A binder for this site had to cover an exposed hydrophobic patch while accommodating the charged side chains and free backbone groups around it. The target was a SUF system NifU family Fe-S cluster assembly protein from the DPANN group, possibly a single domain of it, and the starting design was a 67-residue helical minibinder. All structures were computed, and each effect reported here rested on how favorably a modelled interface was judged, not on measurement.

Target sequence: MNIYTEIILDLYKNPKNKGVLENPTHESGRNNPLCGDEIKIQLIIEENKIKDVKFLGQGCAISQASASLLTDKIKNMNVEEVKSLNKENVLDLLHIPISPGRLKCALLSLDTLKEALK

Starting binder: NRLERAPREILSLKAEILRNRRDPKRIKELADRVIEIIKENAEGHEPMFLEMFFTLDDMLRFIARNQ

Modelled complex:
Amino acid sequence: MNIYTEIILDLYKNPKNKGVLENPTHESGRNNPLCGDEIKIQLIIEENKIKDVKFLGQGCAISQASASLLTDKIKNMNVEEVKSLNKENVLDLLHIPISPGRLKCALLSLDTLKEALK
Amino acid sequence: NRLERAPREILSLKAEILRNRRDPKRIKELADRVIEIIKENAEGHEPMFLEMFFTLDDMLRFIARNQ
């Protein structure tokens, strides 16, 4: 089995960075009205870097895996680098084919992150 | 062959999940078994088995909402 399939299945059982962040400096929440998924992202930004990040919410396995991978990727990144992330960058983190019907689930985490950084 | 047996076993386990929709412990056991079968058989056919996983996840979330 390729490693990316195994990572998705493991994140379903054991998400990364899921939880509550005390005293966040930035936060945002978004939902996907098509499937009812909801993701909230909380950040601590200090010295123009992502010092800590957590996400909360309920959703399909793809949205949760995307949130885990994205939040793990952005730790210790400069805010400007995070703001430059695009949909292809997030889809590359998943490394699996995403059908058109599941794209909104896969990208909900990025949209939520970008909102939190406004 | 695993490309016939594994999908059939997964379908059977999904049917059993529906029959046990009011037993969260049993649902978890059955879902874990589906995930094990996918891990054991997905090599070379990951898109097919991942779709079976995503539809399992859809079904589990549907059951949870309708408790």
């Amino acid at each position: 089995m390729n490693i990316y399939t195994e990572i998705i299945l493991d994140l379903y059982k054991n998400p990364k960075n899921k939880g509550v962040l005390e005293n966040p400096t930035h936060e945002s929440g978004r939902n996907n009205p098509l499937c009812g998924d909801e993701i909230k992202i909380q950040l601590i930004i200090e010295e123009n870097k992502i010092k800590d990040v957590k996400f909360l919410g309920q959703g399909c396995a793809i949205s949760q895996a995307s949130a885990s991978l994205l939040t793990d990727k952005i730790k210790n990144m400069n805010v400007e680098e995070v703001k430059s992330l695009n949909k292809e960058n997030v889809l590359d983190l998943l490394h699996i084919p995403i059908s058109p019907g599941r794209l909104k689930c896969a990208l909900l985490s990025l949209d939520t992150l970008k909102e939190a950084l406004k | 062959n695993r490309l016939e047996r594994a999908p059939r076993e997964i379908l059977s386990l999904k049917a059993e999940i529906l029959r046990n929709r009011r037993d969260p412990k049993r649902i978890k056991e059955l879902a874990d078994r589906v995930i094990e079968i996918i891990k054991e058989n997905a090599e070379g056919h990951e898109p097919m088995f991942l779709e079976m996983f995503f539809t399992l996840d859809d079904m589990l979330r549907f059951i949870a909402r309708n408790q």

The binder engaged the target through its second and third helices and the loop between them. Its Leu50, Phe53 and Phe54 lay against the hydrophobic patch, while polar residues faced the target's N-terminus, charged side chains and cysteine-bearing loops. Each trial introduced mutations into the current lead, the best binder up to that point.

In the first trial, with aspartate in place of Glu43 and methionine in place of Leu56, the complex was predicted to form more readily. Loop residue 43 still touched the target's Met1 but now also hydrogen-bonded to its backbone, perhaps because the shorter side chain positioned the carboxylate better. Residue 56 made no lasting contact in either form. Both mutations were carried forward.

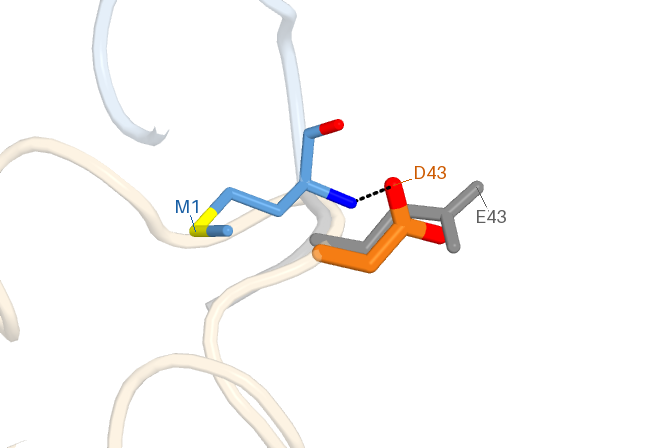
Aspartate in place of Glu43 beside the target's Met1, with the old side chain in gray, the new in orange and target residues in blue. These views use one predicted model apiece and draw its polar contacts as dashes; the discussion ignores those that don't recur across predictions.

According to the structural model, valine in place of Ala31 with aspartate in place of Pro47 increased binding. The larger valine reached the target's Tyr12, which alanine had not, and Asp47 grazed the target's Pro97. The binder's Ile38 also gained contact with the target's Leu9. Broader nonpolar coverage plausibly helped, and this variant became the current lead.

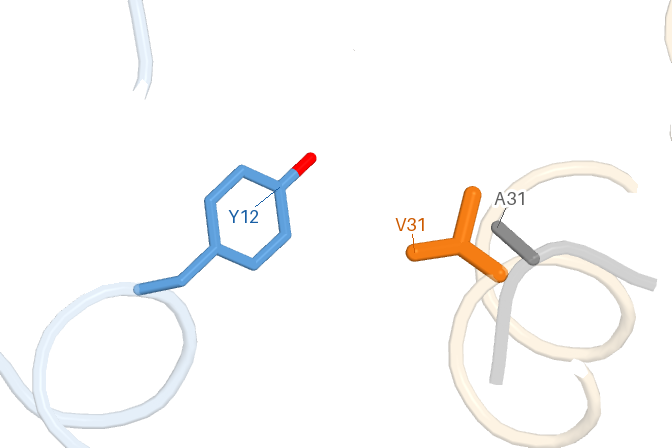
Valine in place of Ala31, with the target's Tyr12.

Introduced into that lead, alanine in place of Pro7 and aspartate in place of Glu46 produced a large loss in predicted binding. Glu46 had lain against the target's Met1, Asn2 and Thr5, hydrogen-bonding to the Asn2 backbone, whereas Pro7 lay outside the interface. The variant could not be placed reliably, so the responsible mutation was unclear.

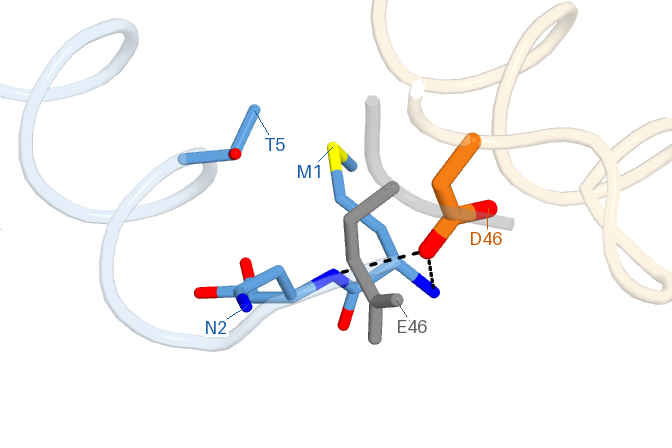
Aspartate in place of Glu46, with the target's Met1, Asn2 and Thr5.

When it came to valine in place of Ile35, aspartate in place of Glu51 and serine in place of Phe54, modelled binding became far worse, and no dependable arrangement emerged. Ile35 had covered the target's Leu9, Tyr12 and Lys13, Glu51 had paired with its Arg102, and Phe54 had contacted its Ile8, Ala61, Ile62, Ile96 and Arg102. Each replacement was smaller, probably sacrificing both hydrophobic burial and reach.

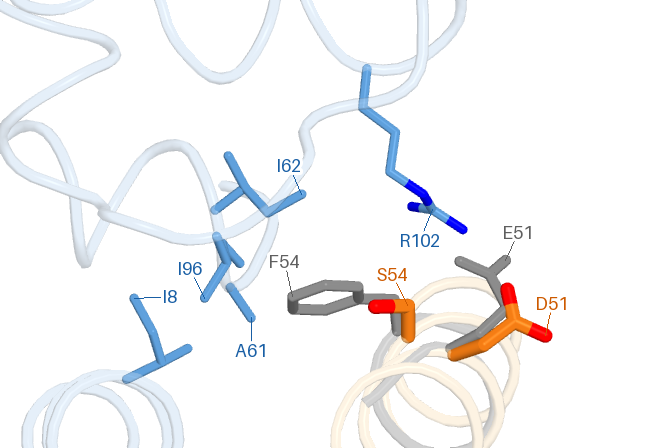
Serine in place of Phe54 and aspartate in place of Glu51, overlaid on the lead's pose with the target's Ile8, Ala61, Ile62, Ile96 and Arg102.

The variant with histidine in place of Lys39 and isoleucine in place of Asp47 was predicted to perform worse than the current lead. Histidine, shorter and mostly neutral, kept lysine's contact with the target's Met1 but lost that with Leu9 and the salt bridge to Asp10. The binder's Val31 and Ile38 also lost their contacts. Ile47 settled against the target's Pro97, apparently without compensating.

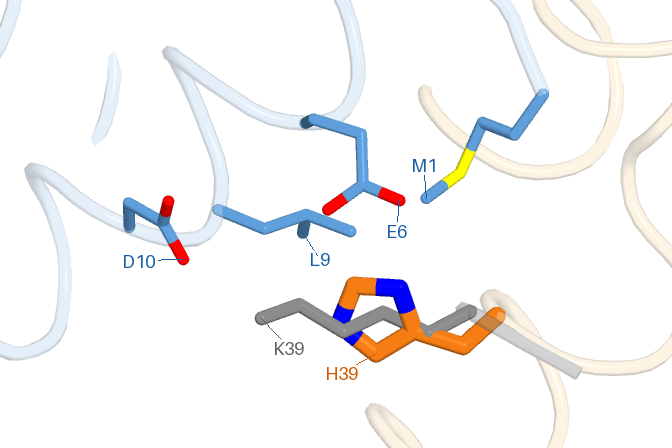
Histidine in place of Lys39, with the target's Met1, Glu6, Leu9 and Asp10.

With glutamine in place of Glu51 and glutamate in place of Arg65, the complex was expected to form much less readily. Gln51 touched the target's Cys60 and hydrogen-bonded to Arg102, but a neutral amide could not preserve the salt bridge. Glu65 lost arginine's hydrogen bond to the target's Cys35 backbone, and the binder's Phe54 slipped off the target's Ile8 and Ala61. Either charge change could have been responsible.

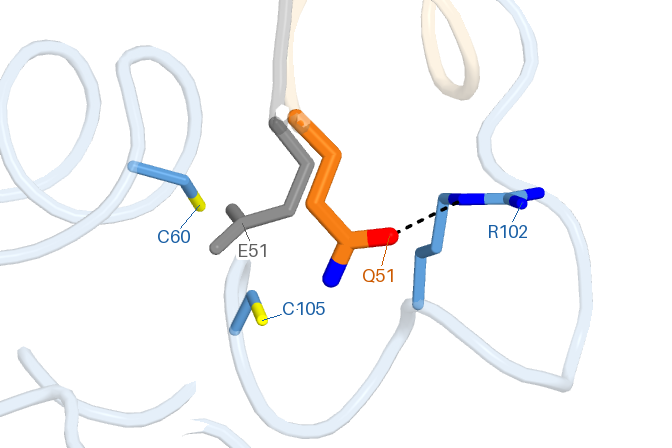
Glutamine in place of Glu51, overlaid in the variant's pose with the target's Cys60, Arg102 and Cys105.

In the model, isoleucine in place of both Leu50 and Phe53 sharply decreased binding and left the binder's position uncertain. Leu50 had rested on the target's Thr5 and Ile96, and Phe53 on its Leu9, Tyr12 and Ala61. Since both replacements were nonpolar, shape probably mattered, as isoleucine branches close to the backbone and lacks a flat ring.

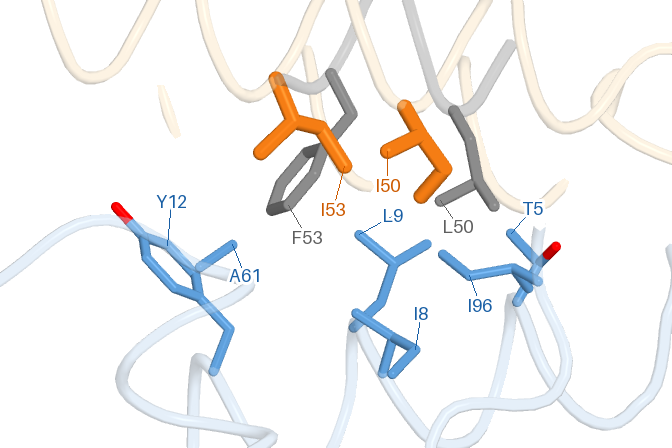
Isoleucine in place of Leu50 and Phe53, with the target's Thr5, Ile8, Leu9, Tyr12, Ala61 and Ile96.

Tyrosine in place of Phe53, introduced with methionine in place of Phe54, produced a large computed loss in binding, with no trustworthy complex. Both phenylalanines had lain on the hydrophobic patch, meeting at the target's Ala61. A hydroxyl may have been hard to bury there, or flexible methionine may have filled the space less well than a ring.

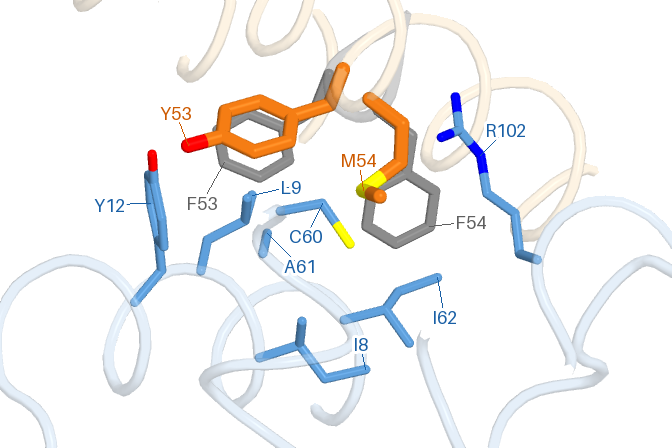
Tyrosine in place of Phe53 and methionine in place of Phe54, with the target's Ile8, Leu9, Tyr12, Ala61, Ile62 and Arg102.

As for aspartate in place of Glu46, alanine in place of Thr55 and leucine in place of Met59, predicted binding improved. Asp46 retained glutamate's contacts and added hydrogen bonds to the target's Asn2 and Thr5, suggesting that a short carboxylate suited the start of that helix. Residue 55 still only brushed the target's Arg102, and residue 59 stayed clear. All three mutations entered the current lead. The third trial's loss therefore probably reflected Ala7 or the combination, rather than Asp46 alone.

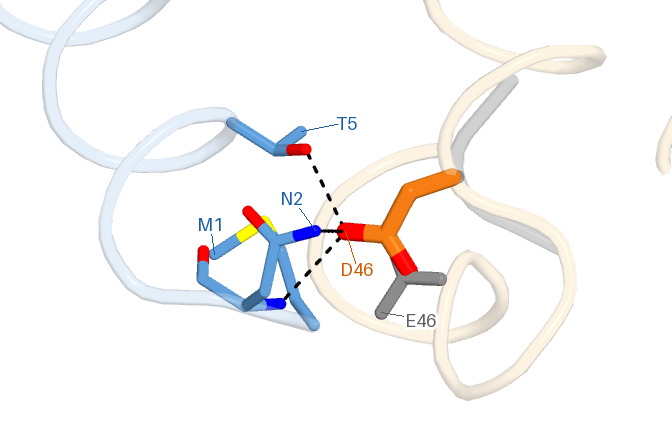
Aspartate in place of Glu46, beside the target's Met1, Asn2 and Thr5.

The variant with glycine in place of Leu11 and arginine in place of Glu29 performed on par with the current lead in the prediction. Neither position engaged the target before or after, which probably explained the tolerance of such drastic substitutions. Neither was retained.

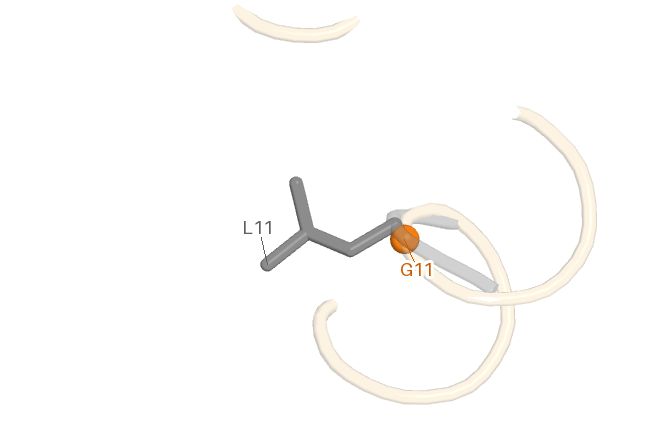
Glycine in place of Leu11, with no target residue near enough to draw.

Given valine in place of Glu51 and lysine in place of Arg61, the binder was predicted to associate far less readily and found no well-defined position. Valine could not pair with the target's Arg102. Arg61 had lain along the target's Cys35, Gly59 and Cys60, bonding to the Cys35 backbone and forming a salt bridge with Asp37. Lysine kept the charge but may have been unable to span these partners as a guanidinium group could.

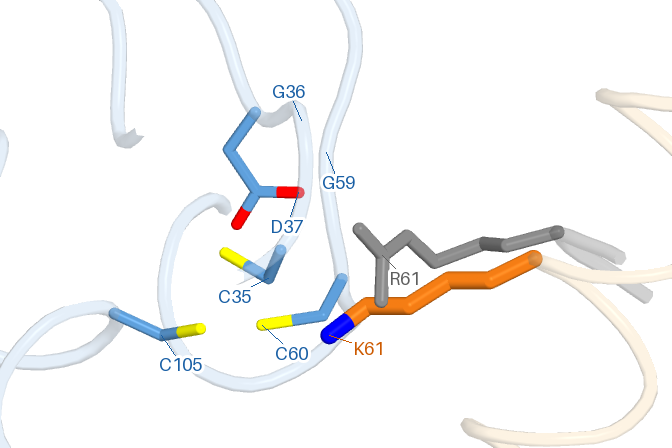
Lysine in place of Arg61, overlaid on the lead's pose with the target's Cys35, Asp37, Gly59 and Cys60.

According to the model, glycine in place of Asp46 with phenylalanine in place of Leu50 greatly decreased binding, leaving the geometry unresolved. Glycine had no side chain to bond with the target's Asn2 and Thr5. Phenylalanine may also have crowded the space that leucine occupied among the target's Thr5, Ile8 and Ile96.

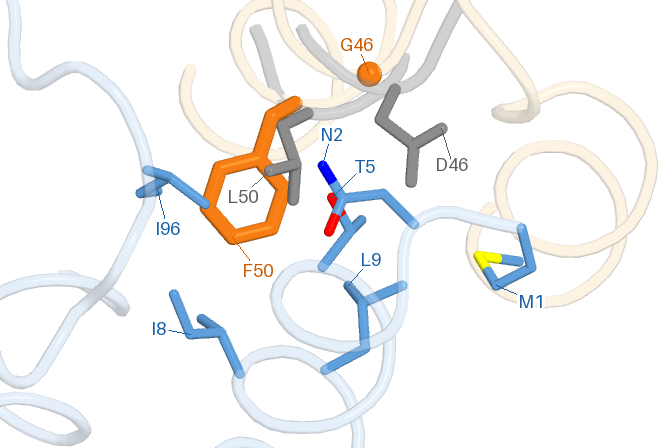
Glycine in place of Asp46 and phenylalanine in place of Leu50, with the target's Met1, Asn2, Thr5, Ile8 and Ile96.

Introduced together, glutamate in place of Arg8, valine in place of Leu60 and lysine in place of Ala64 produced essentially no change in predicted binding. Only Leu60 had reached the target, faintly touching Tyr12, and losing that contact seemed to cost little. The current lead stood.

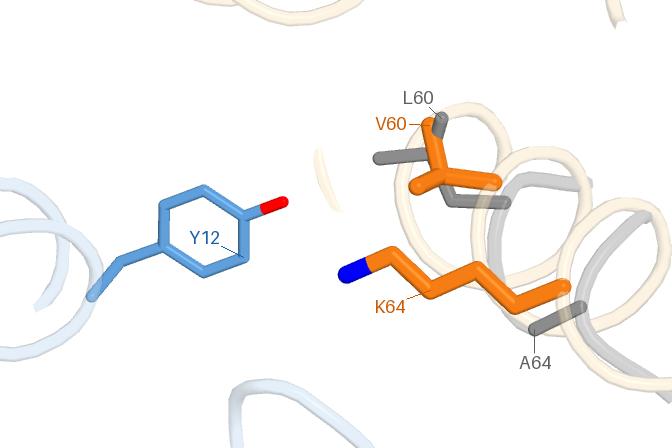
Valine in place of Leu60 and lysine in place of Ala64, with the target's Tyr12.

With phenylalanine in place of Glu51, tyrosine in place of Phe53 and proline in place of Asp57, computed binding became far worse, and the placement was unreliable. The mutations removed a charged partner of the target's Arg102, added a hydroxyl at the hydrophobic patch and eliminated Asp57, which had touched the target's Cys60 and hydrogen-bonded to its Ala61 backbone. Proline may also have distorted the binder's third helix.

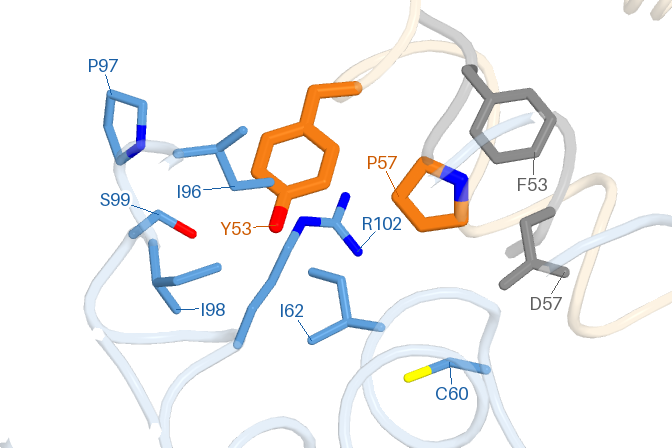
Tyrosine in place of Phe53 and proline in place of Asp57, overlaid on the lead's pose with the target's Cys60, Ile62, Ile96 and Arg102.

The variant with aspartate in place of Glu51 and glutamate in place of Asp57 was predicted to perform far worse than the current lead and had no credible binding mode. Both charges were conserved, which pointed to length. Asp51 may have fallen short of the target's Arg102, or Glu57 may have overshot its Ala61 backbone.

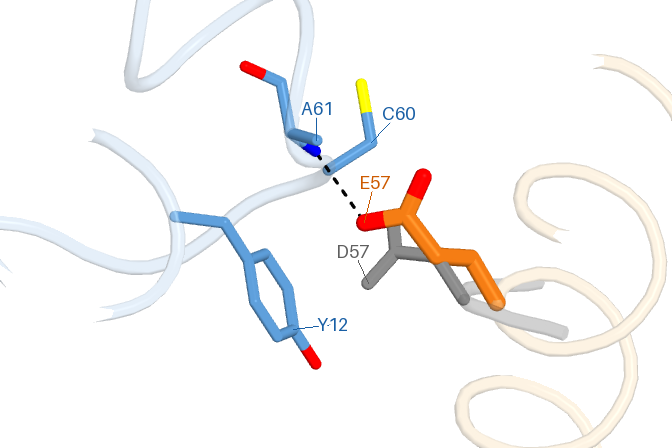
Glutamate in place of Asp57, with the target's Tyr12, Cys60 and Ala61.

With arginine in place of Lys39, threonine in place of Asp46 and valine in place of Leu50, the complex was expected to form much less readily, and its structure remained uncertain. Arginine could in principle still pair with the target's Asp10. Threonine, however, lacked the carboxylate that had engaged the target's Asn2 and Thr5, and valine offered less surface to its Ile8 and Ile96. These contributions could not be separated.

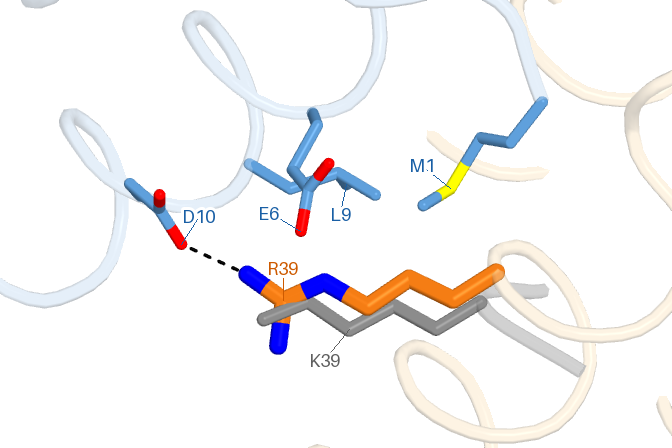
Arginine in place of Lys39, with the target's Met1, Glu6, Leu9 and Asp10.

The best design overall came from the ninth trial and carried Val31, Asp43, Asp46, Asp47, Ala55, Met56 and Leu59. Its interface was confidently modelled, and its predicted binding was far better than that of the starting design.

Final binder: NRLERAPREILSLKAEILRNRRDPKRIKELVDRVIEIIKENADGHDDMFLEMFFAMDDLLRFIARNQ

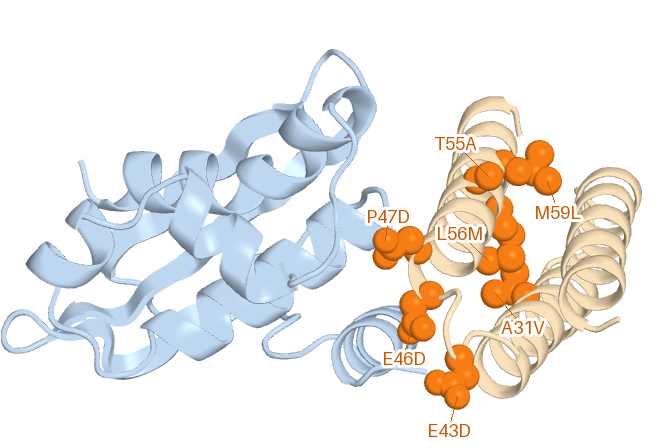
The final complex, with the target in pale blue, the binder in pale orange and side chains differing from the start as orange spheres.

Because mutations were always combined, preferences at single positions remained inferences. The predictions favored a binder with Leu50, Phe53 and Phe54 on the target's hydrophobic patch, extended by nonpolar Val31, Ile35 and Ile38 along the target's Leu9 and Tyr12. They favored short carboxylates at binder positions 43 and 46 for the target's N-terminus, and at 57 for its Ala61 backbone. Longer charged side chains suited the flanks, with Lys39 meeting the target's Asp10, Glu51 its Arg102, and Arg61 its Asp37 and Cys35 backbone. The binder's Asp32 and Asp58, never varied, also paired with the target's Lys13 and Arg102.

The changes to avoid were those that reshaped the hydrophobic core or altered the charge or reach of residues 39, 51, 57 and 61, even conservatively. Gains in predicted binding accompanied small adjustments at the rim that left these central residues in place.